Side-chain replacements in a nanobody against inorganic pyrophosphatase

The starting design was a nanobody (VHH) modelled against inorganic pyrophosphatase, with its CDR2 resting on a helix and an adjacent loop of the target and its CDR3 lying between that loop and the far end of the helix. All structures and effects on binding described here were computed, and none was measured in an experiment.

Target sequence: MTSSGTVVGFEGISPCSLPLSSQASFWQALDALVASSSIIIDRPRGTAHPRYADDIYPLDYGYLQETSSNDGSGIDVWVGTQAKKNVCAIIVAIDLHKRDSEIKILLGCTLEEKHIILERHNQGKQSAILIEAKVEEV

Starting nanobody sequence: EVQLVESGGGLVQAGGSLRLSCAASGFTVDGKNMGWYRQAPGKQRVVVASIFLSNYQVYPDSVKGRFTISRDNAKNTVYLQMNSLKPEDTAVYYCAKQGYPYGGESHWGQGTQVTVSS

Here is the predicted structure of the unmutated complex.
């Protein structure tokens, strides 16, 4: 209920009709962040996790230098095998053991690579969704 | 009970080929992250092939182009085809169901010896 005798209503906006301009701004910000940061790969594709020899990184994994995530380290990135290393998606992850959330940026990942990474972040006490920069890709 | 049983190891001349098999029981290999590892005398165990989803394969540079991982879902078996073998490929080879840092059980086979003579 609005206050003091003035009623300001929304036009009949539904989730399906929301303007896309705010989404473009978000993806443009991610592009700018990546472009202005050095990417440090500290887990090269095909190598084992430092503690768990049976956990193999399917893609180059690392972080954006001079950025911060929830635990104080740089924002994580997965780098796929496409020639263009564009921001193509993000993973939003919830970790119930660490009781935190993180965004991971996907650069140049194929559809198959996106599926592999999403599955990896949906194990144990970690749950994640993948949000594509393009509508057609999952 | 999860079991992985490797077979197909042996003695082979440099330049030759071998195919290792990993028969799995207690789980279905289809869609699982599976890998082949090797351990040379005095060295740590290292990965030489990984397969994700149905057929997404990843290899270290040392064996890329020479080794191929595959699976046969009907036989619940994972293979490692090793071509152009070199003496430095001599090791015990292990099959594994790979795990994750936050869950997902990992399991290892007992290994099969591969010896490449010069």
């Amino acid at each position: 209920m609005t206050s003091s005798g003035t009623v300001v209503g929304f036009e009949g906006i539904s989730p399906c009709s929301l303007p896309l301009s705010s989404q473009a701004s978000f993806w443009q910000a991610l592009d700018a962040l990546v472009a202005s940061s050095s990417i440090i790969i500290d887990r090269p594709r095909g190598t084992a996790h430092p503690r768990y020899a049976d956990d193999i990184y399917p893609l180059d994994y690392g972080y954006l230098q001079e950025t911060s995530s929830n635990d104080g380290s740089g924002i994580d990135v997965w780098v796929g095998t496409q020639a263009k290393k564009n921001v193509c998606a993000i993973i939003v992850a919830i970790d119930l053991h660490k009781r935190d959330s993180e965004i991971k940026i996907l650069l140049g990942c194929t559809l198959e690579e996106k599926h592999i990474i999403l599955e990896r972040h949906n194990q144990g006490k970690q749950s994640a969704i993948l949000i594509e920069a393009k509508v057609e890709e999952v | 009970e999860v079991q992985l049983v490797e077979s197909g190891g042996g003695l082979v001349q440099a330049g030759g080929s071998l195919r290792l098999s990993c028969a799995a029981s207690g789980f279905t290999v289809d869609g699982k992250n599976m890998g082949w590892y090797r351990q040379a005398p005095g060295k740590q165990r290292v990965v030489v092939a990984s397969i994700f989803l149905s057929n997404y394969q990843v290899y270290p540079d040392s064996v890329k182009g020479r080794f191929t991982i595959s699976r046969d879902n009907a036989k619940n078996t994972v293979y490692l085809q090793m071509n152009s073998l070199k003496p430095e490929d001599t090791a015990v080879y292990y099959c594994a169901k790979q795990g994750y840092p936050y869950g997902g059980e990992s399991h290892w086979g007992q290994g099969t010896q591969v010896t490449v003579s010069s």

Numbering runs sequentially along each chain and follows no antibody scheme. In CDR2, binder Tyr56 hydrogen-bonded to target Arg45 and Glu113 and lay against Glu112, Glu113 and Ile116 of the helix. Binder Phe52 covered target Ile56, Pro58 and Ile116, binder Leu53 touched target Glu112 and Ile116, and binder Val58 rested on target Arg45.

In CDR3, Gly99 and Ser106 hydrogen-bonded to target Asp54. Binder Tyr100 met target Arg120 and Gln123, binder Pro101 met target Tyr52 and Asp55, and binder Tyr102 reached target Gln126. Binder Gln98 and framework Val47 both touched target Ile56, while framework Tyr37 hydrogen-bonded to the backbone of target Ala53. Each round made a replacement in the parent, meaning the best design up to that point.

Round 1 tested Y56H in CDR2, and the takeaway was that predicted binding deteriorated. Histidine kept contact with target Ile116 and found a hydrogen bond to the backbone of target Pro58, but gave up tyrosine's bonds to target Arg45 and Glu113. Binder Tyr37 also lost its bond to target Ala53. The shorter ring probably could not reach the partners that tyrosine engaged. The starting design remained the parent.

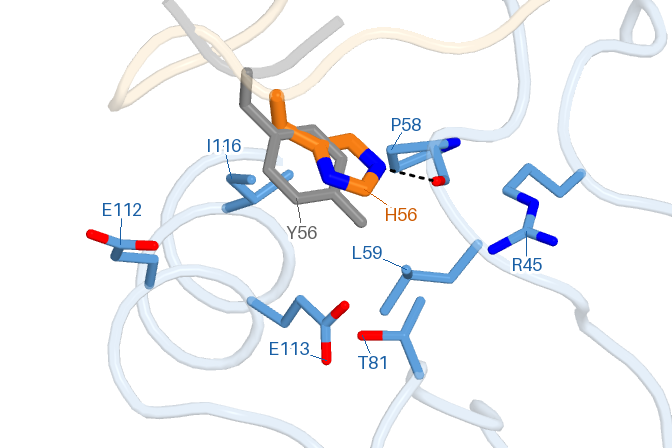
Y56H, with the old side chain in gray, the new one in orange and target residues, including Arg45, Pro58, Glu113 and Ile116, in blue. In every panel, a dashed line is a polar contact in that particular model; a bond that most other predictions lack is treated as absent in the text.

In silico, round 2's Y102F in CDR3 lowered the expected affinity for the target. Without the hydroxyl, the ring left target Gln126 and only grazed target Tyr52, Gly124 and Lys125. The backbone-to-backbone bond between binder Gly99 and target Asp54 disappeared, although binder Tyr37 gained a bond to that aspartate's backbone. The hydroxyl may have helped to position CDR3, and tyrosine was retained.

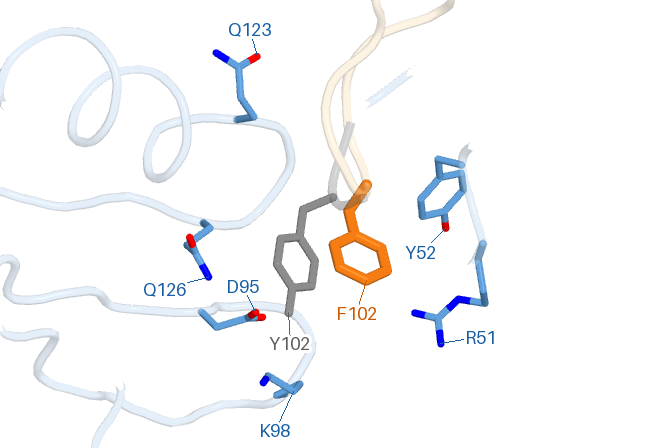
Y102F, shown with target Tyr52, Gln123 and Gln126.

According to the prediction, L53P in round 3 made the binder better at holding the target. Leucine had leaned on target Glu112 and Ile116, whereas proline made no lasting contact. Binder Tyr56, however, gained a hydrogen bond to the backbone of target Pro58, and binder Val47 reached target Thr47. Binder Ser50 took over from Phe52 against target Ile56, and binder Gly99 lost its backbone pairing with target Asp54. Proline restricts the backbone, so the benefit plausibly came from the shape it gave CDR2. This variant became the parent.

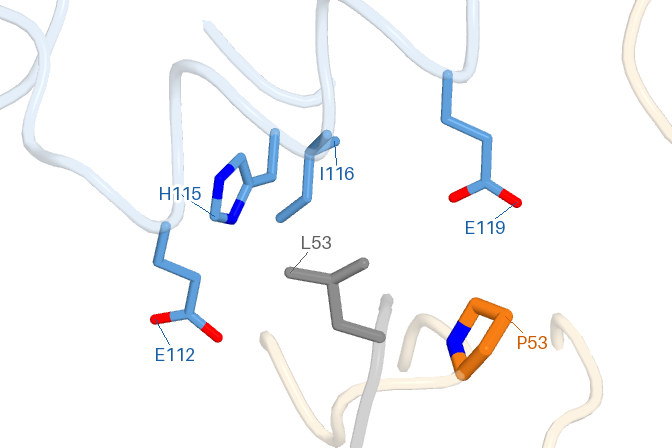
L53P beside target Glu112, His115, Ile116 and Glu119.

When Y56W was introduced in round 4, the computed verdict for binding was severe impairment. The parent's tyrosine bonded to target Arg45, Glu113 and the Pro58 backbone while lying against the helix. The tryptophan variant could not be placed reliably, leaving no new contacts to interpret. An indole is bulkier than a phenol and has no hydroxyl, and either difference could have mattered.

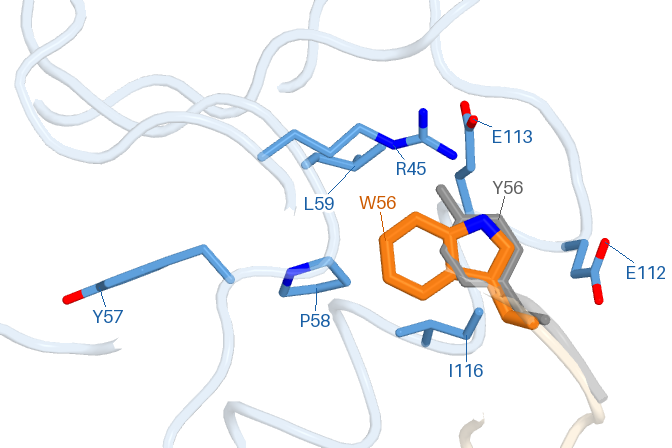
Y56W laid onto the parent's pose, among target Arg45, Tyr57, Pro58, Glu113 and Ile116.

For Y56L in round 5, the takeaway was a steep deterioration in predicted binding. No trustworthy arrangement of the complex emerged. Leucine offers a nonpolar surface, but its side chain cannot reproduce tyrosine's hydrogen bonds to target Arg45, Pro58 and Glu113, which suggested that hydrophobicity alone was insufficient here.

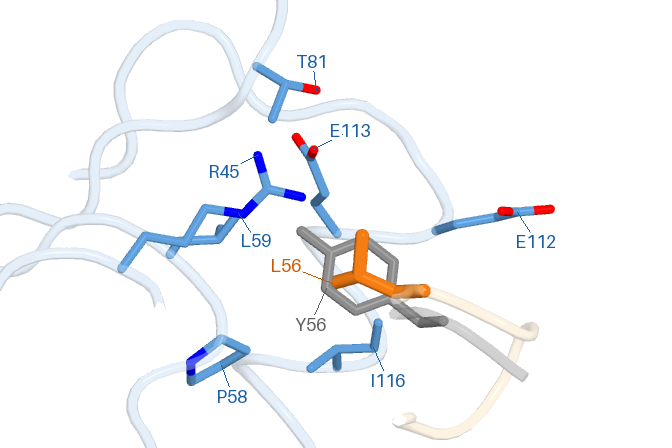
Y56L, shown with target Arg45, Pro58, Glu113 and Ile116.

Round 6's Y56I lowered the affinity expected in silico. Isoleucine still lay against target Glu112, Glu113 and Ile116, but made none of tyrosine's hydrogen bonds. The nanobody shifted, bringing its Pro53 and Ser54 against the helix and losing framework packing against target Ala53 and Thr47. Covering the helix apparently did not make up for the missing polar anchor.

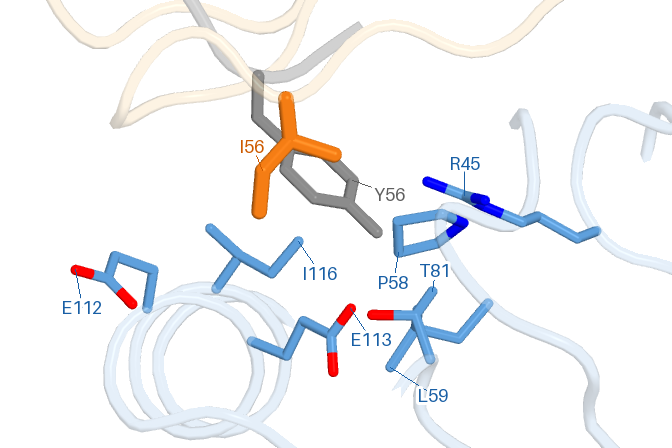
Y56I near target Arg45, Glu112, Glu113 and Ile116.

The prediction for round 7 was that Y56M made the binder much worse at holding the target. The model settled on no dependable binding geometry. Methionine is long and flexible, but it lacks both the flat ring and the hydroxyl that probably let tyrosine bridge the target's loop and helix.

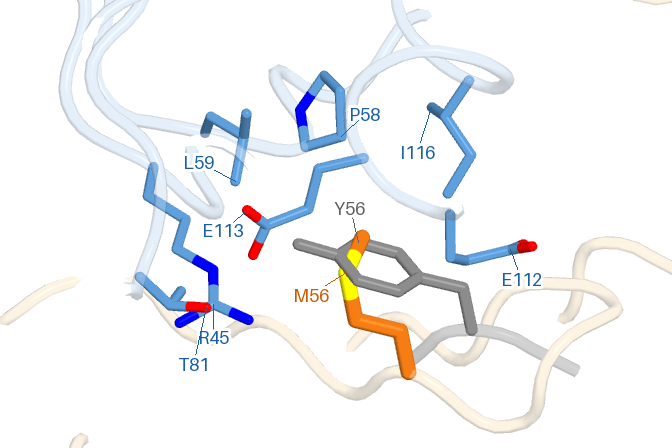
Y56M, with target Arg45, Pro58, Glu112 and Glu113 around it.

With S106G in round 8, the verdict for modelled binding was heavy impairment. In the parent, this CDR3 serine rested against target Asp54, and glycine formed a backbone hydrogen bond to it instead. Binder Tyr37, Phe52 and Gln98 gained contact with target Ile56 as binder Ser50 lost it, and binder Ser54 lost its bond to target Glu112. These exchanges did not explain so large a drop, though glycine may have loosened the base of the loop. Serine stayed.

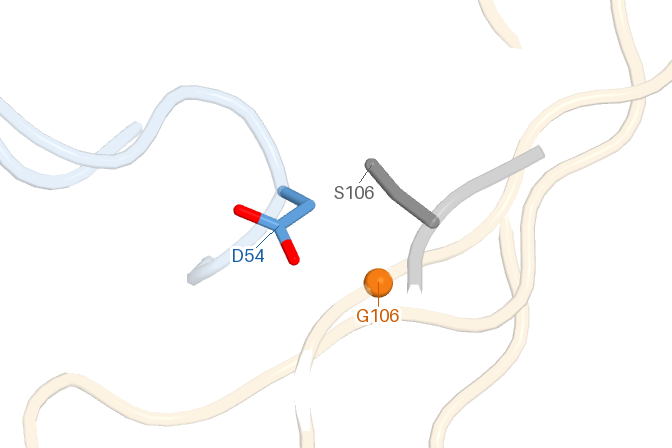
S106G next to target Asp54.

The takeaway from Y56E in round 9 was that predicted binding deteriorated sharply. The variant had no reliable placement on the target. Glutamate might in principle have paired with target Arg45, but it removed the aromatic ring and put a negative charge where tyrosine had touched target Glu112 and Glu113, so repulsion may have added to the loss.

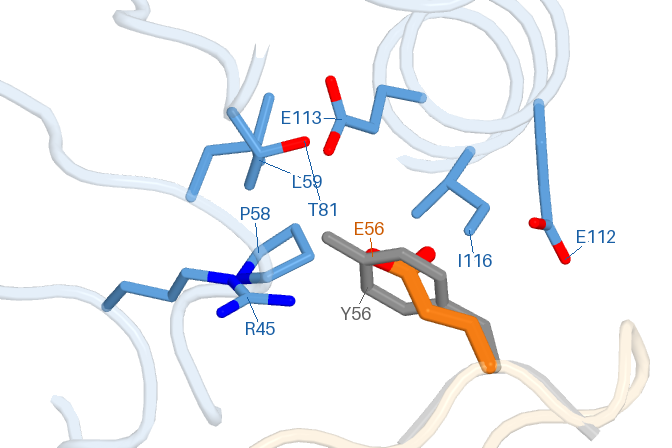
Y56E laid onto the parent's pose, near target Arg45, Glu112 and Glu113.

In silico, Y56V in round 10 greatly lowered the expected affinity. Of tyrosine's partners, valine kept only target Ile116. The nanobody moved, and new contacts from its Phe52 and Gln98 to target Ile56 evidently did not compensate. Valine was probably too short to span the site, besides having no polar group. The parent kept its tyrosine.

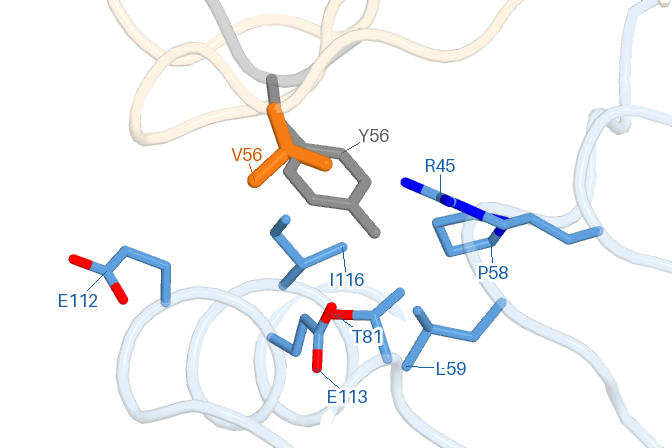
Y56V, shown with target Pro58, Glu112, Glu113 and Ile116.

According to the prediction, S50L in round 11 left the binder far worse at holding the target. The small CDR2 serine had sat against target Ile56, and the leucine variant yielded no credible complex. Leucine against isoleucine is normally a favorable pairing, so a lack of room was a plausible cause, though no contacts were available to confirm it.

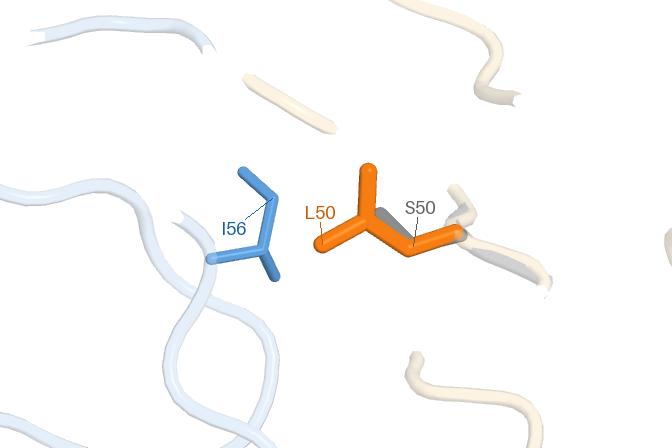
S50L laid onto the parent's pose, beside target Ile56.

When round 12 introduced G103W in CDR3, the computed verdict was a large impairment of binding. Glycine had made no consistent contact with the target, and the variant could not be positioned with any certainty. The loop may have needed a backbone conformation that glycine adopts easily, or may have had no space for an indole.

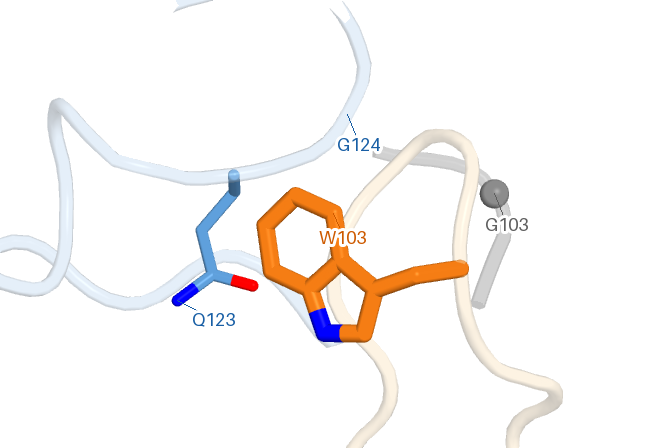
G103W laid onto the parent's pose, with target Gln123 and Gly124.

For S54G in round 13, the takeaway was that predicted binding held about steady. The CDR2 serine had hydrogen-bonded to target Glu112, which glycine only brushed. Binder Tyr56 lost its bond to target Pro58 but settled against target Arg45, and binder Phe52 and Gln98 gained contact with target Ile56. The serine's bond seemed to be worth little, as is common when water competes for a polar group. The parent was unchanged.

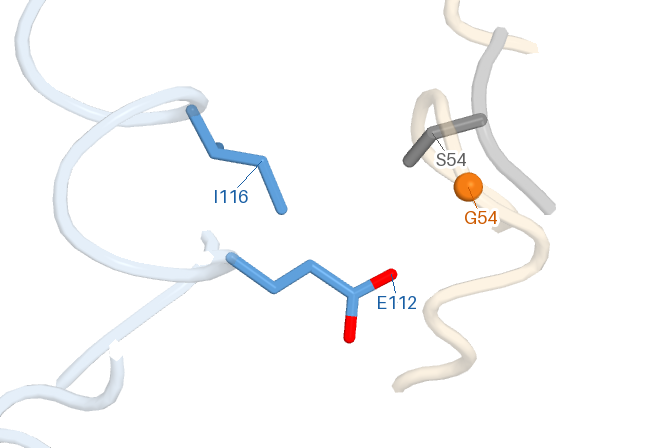
S54G beside target Glu112 and Ile116.

Round 14's Y102H lowered the computed affinity substantially. Tyrosine had no persistent target contact in this parent, and histidine merely skimmed target Gly124. Binder Gly99 regained its backbone pairing with target Asp54, while binder Ser54 lost its bond to target Glu112. The contacts did not account for the size of the loss. Together with the phenylalanine result, it suggested that this tyrosine supported the conformation of CDR3.

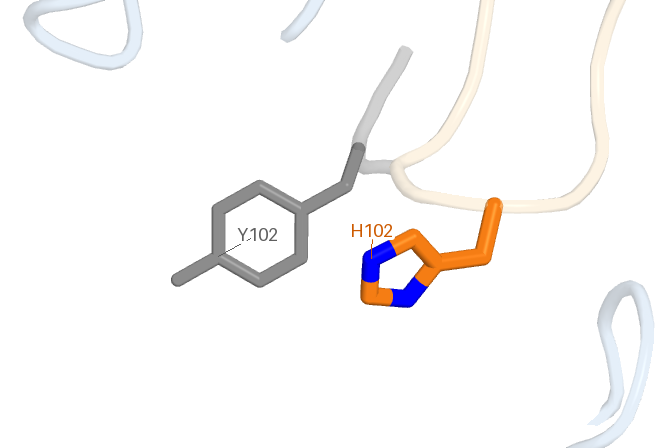
Y102H, with the old binder laid onto the new pose and no target residue close enough to draw.

By the prediction, Y59G in round 15 made the binder about as good at holding the target as its parent. Both residues, at the end of CDR2, made only glancing contact with target Arg45 and Gly46. Binder Pro101 gained contact with target Arg120, and binder Lys64 no longer sat near the like charge of target Arg45, but binder Tyr56 lost its bond to target Glu113. These effects may have cancelled, and the replacement was not carried forward.

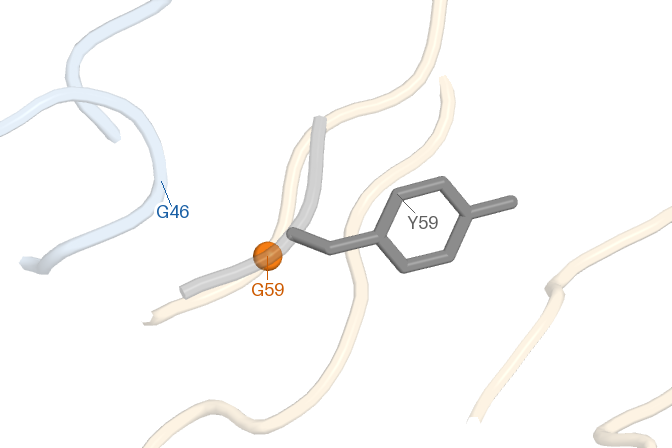
Y59G next to target Gly46.

With P101Y in round 16, the verdict for predicted binding was essentially no change. The parent's CDR3 proline touched target Gln123. Tyrosine instead lay against target His49 and Tyr52, and its backbone hydrogen-bonded to target Asp55. Binder Gly99 recovered its backbone pairing with target Asp54, while binder Ser54 traded its bond to target Glu112 for simple contact. The gains were perhaps offset by the cost of accommodating a large ring, and the parent stood.

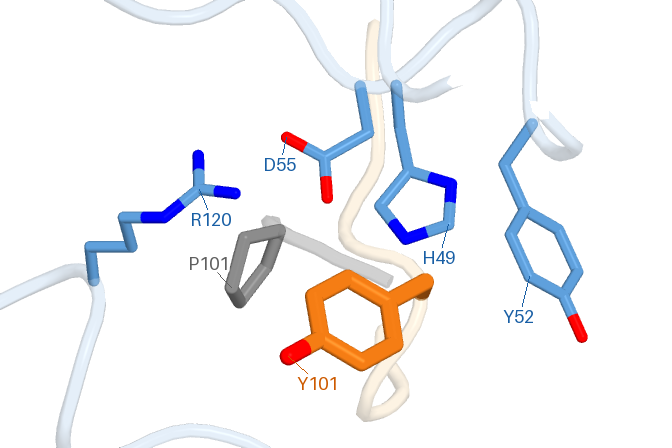
P101Y, with the old binder laid onto the new pose, among target His49, Tyr52, Asp55 and Arg120.

The takeaway for S54F in round 17 was that predicted binding improved. Phenylalanine gave up serine's hydrogen bond and spread across target Glu112, His115 and Ile116. Binder Phe52 and Gln98 gained contact with target Ile56, and binder Gly99 paired with the Asp54 backbone of the target, while some packing by binder Tyr37, Val47 and Ser50 was lost. Similar rearrangements had accompanied neutral and unfavorable replacements, so the ring's coverage of the helix was the likelier cause. The design carrying L53P and S54F became the parent.

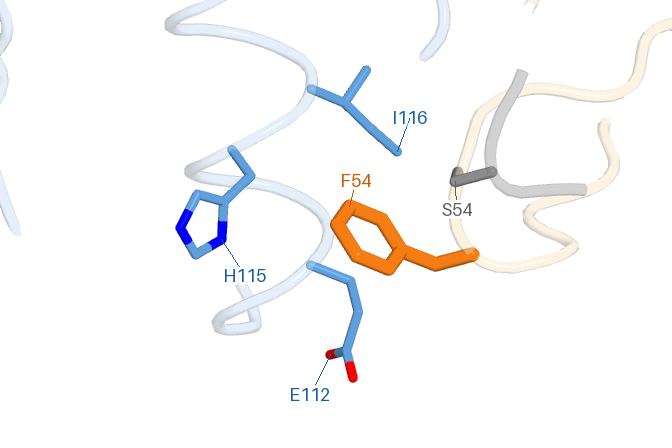
S54F beside target Glu112, His115 and Ile116.

In silico, P101S in round 18 raised the expected affinity for the target. In this parent, proline rested on target Tyr52 and Asp55. Serine touched target His49 and Tyr52 and hydrogen-bonded to target Asp55 through both backbone and side chain, and binder Gly99 added a bond to target Asp54. Replacing proline frees a backbone NH, but tyrosine had done that in the earlier parent without a net gain. Serine's small size and well-placed hydroxyl probably made the difference, and the replacement was kept.

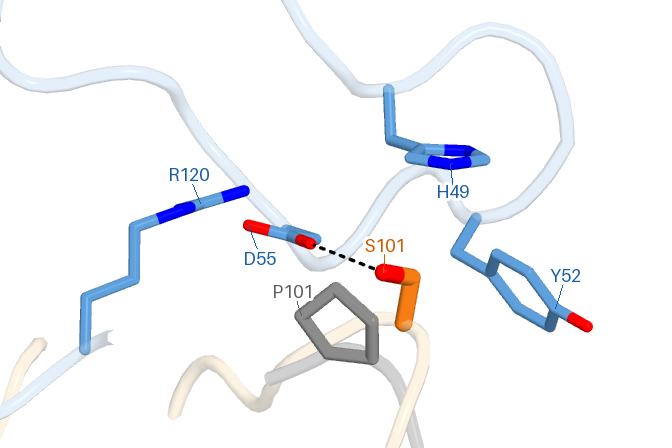
P101S among target His49, Tyr52, Asp55 and Arg120.

The best design of the series carried L53P, S54F and P101S. Its predicted binding was far better than that of the starting design, and its interface was modelled with confidence.

Final nanobody sequence: EVQLVESGGGLVQAGGSLRLSCAASGFTVDGKNMGWYRQAPGKQRVVVASIFPFNYQVYPDSVKGRFTISRDNAKNTVYLQMNSLKPEDTAVYYCAKQGYSYGGESHWGQGTQVTVSS

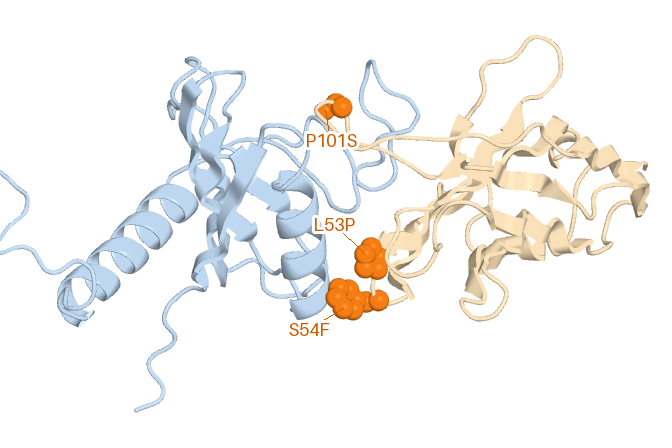
The whole final complex, with the target in pale blue, the binder in pale orange and the side chains changed by L53P, S54F and P101S as orange spheres.

On the target's helix, the predictions favored aromatic side chains from CDR2. Binder Tyr56 lay against target Ile116 while bonding to target Arg45, Glu113 and the Pro58 backbone, and every alternative tried there, whether aromatic, aliphatic or acidic, fared worse. Binder Phe52 covered the nonpolar patch of target Ile56, Pro58 and Ile116. Binder position 54 did better with a ring across the helix than with serine's hydrogen bond, and position 53 did better with proline, probably for its effect on loop shape.

At the acidic loop containing target Asp54 and Asp55, the predictions favored available backbone groups and small hydroxyl side chains, supplied by binder Gly99, Ser101 and Ser106. Binder Tyr37, Val47, Gln98 and Trp108 supported this loop contact, while binder Tyr100 and Tyr102 engaged target Arg120. The replacements to avoid, as modelled, were those that removed binder Tyr56 or Tyr102, added bulk at binder Ser50 or Gly103, or put glycine at binder position 106. Binder Tyr59 appeared dispensable, but positions 102 and 103 showed that having little direct contact did not make a residue safe to replace.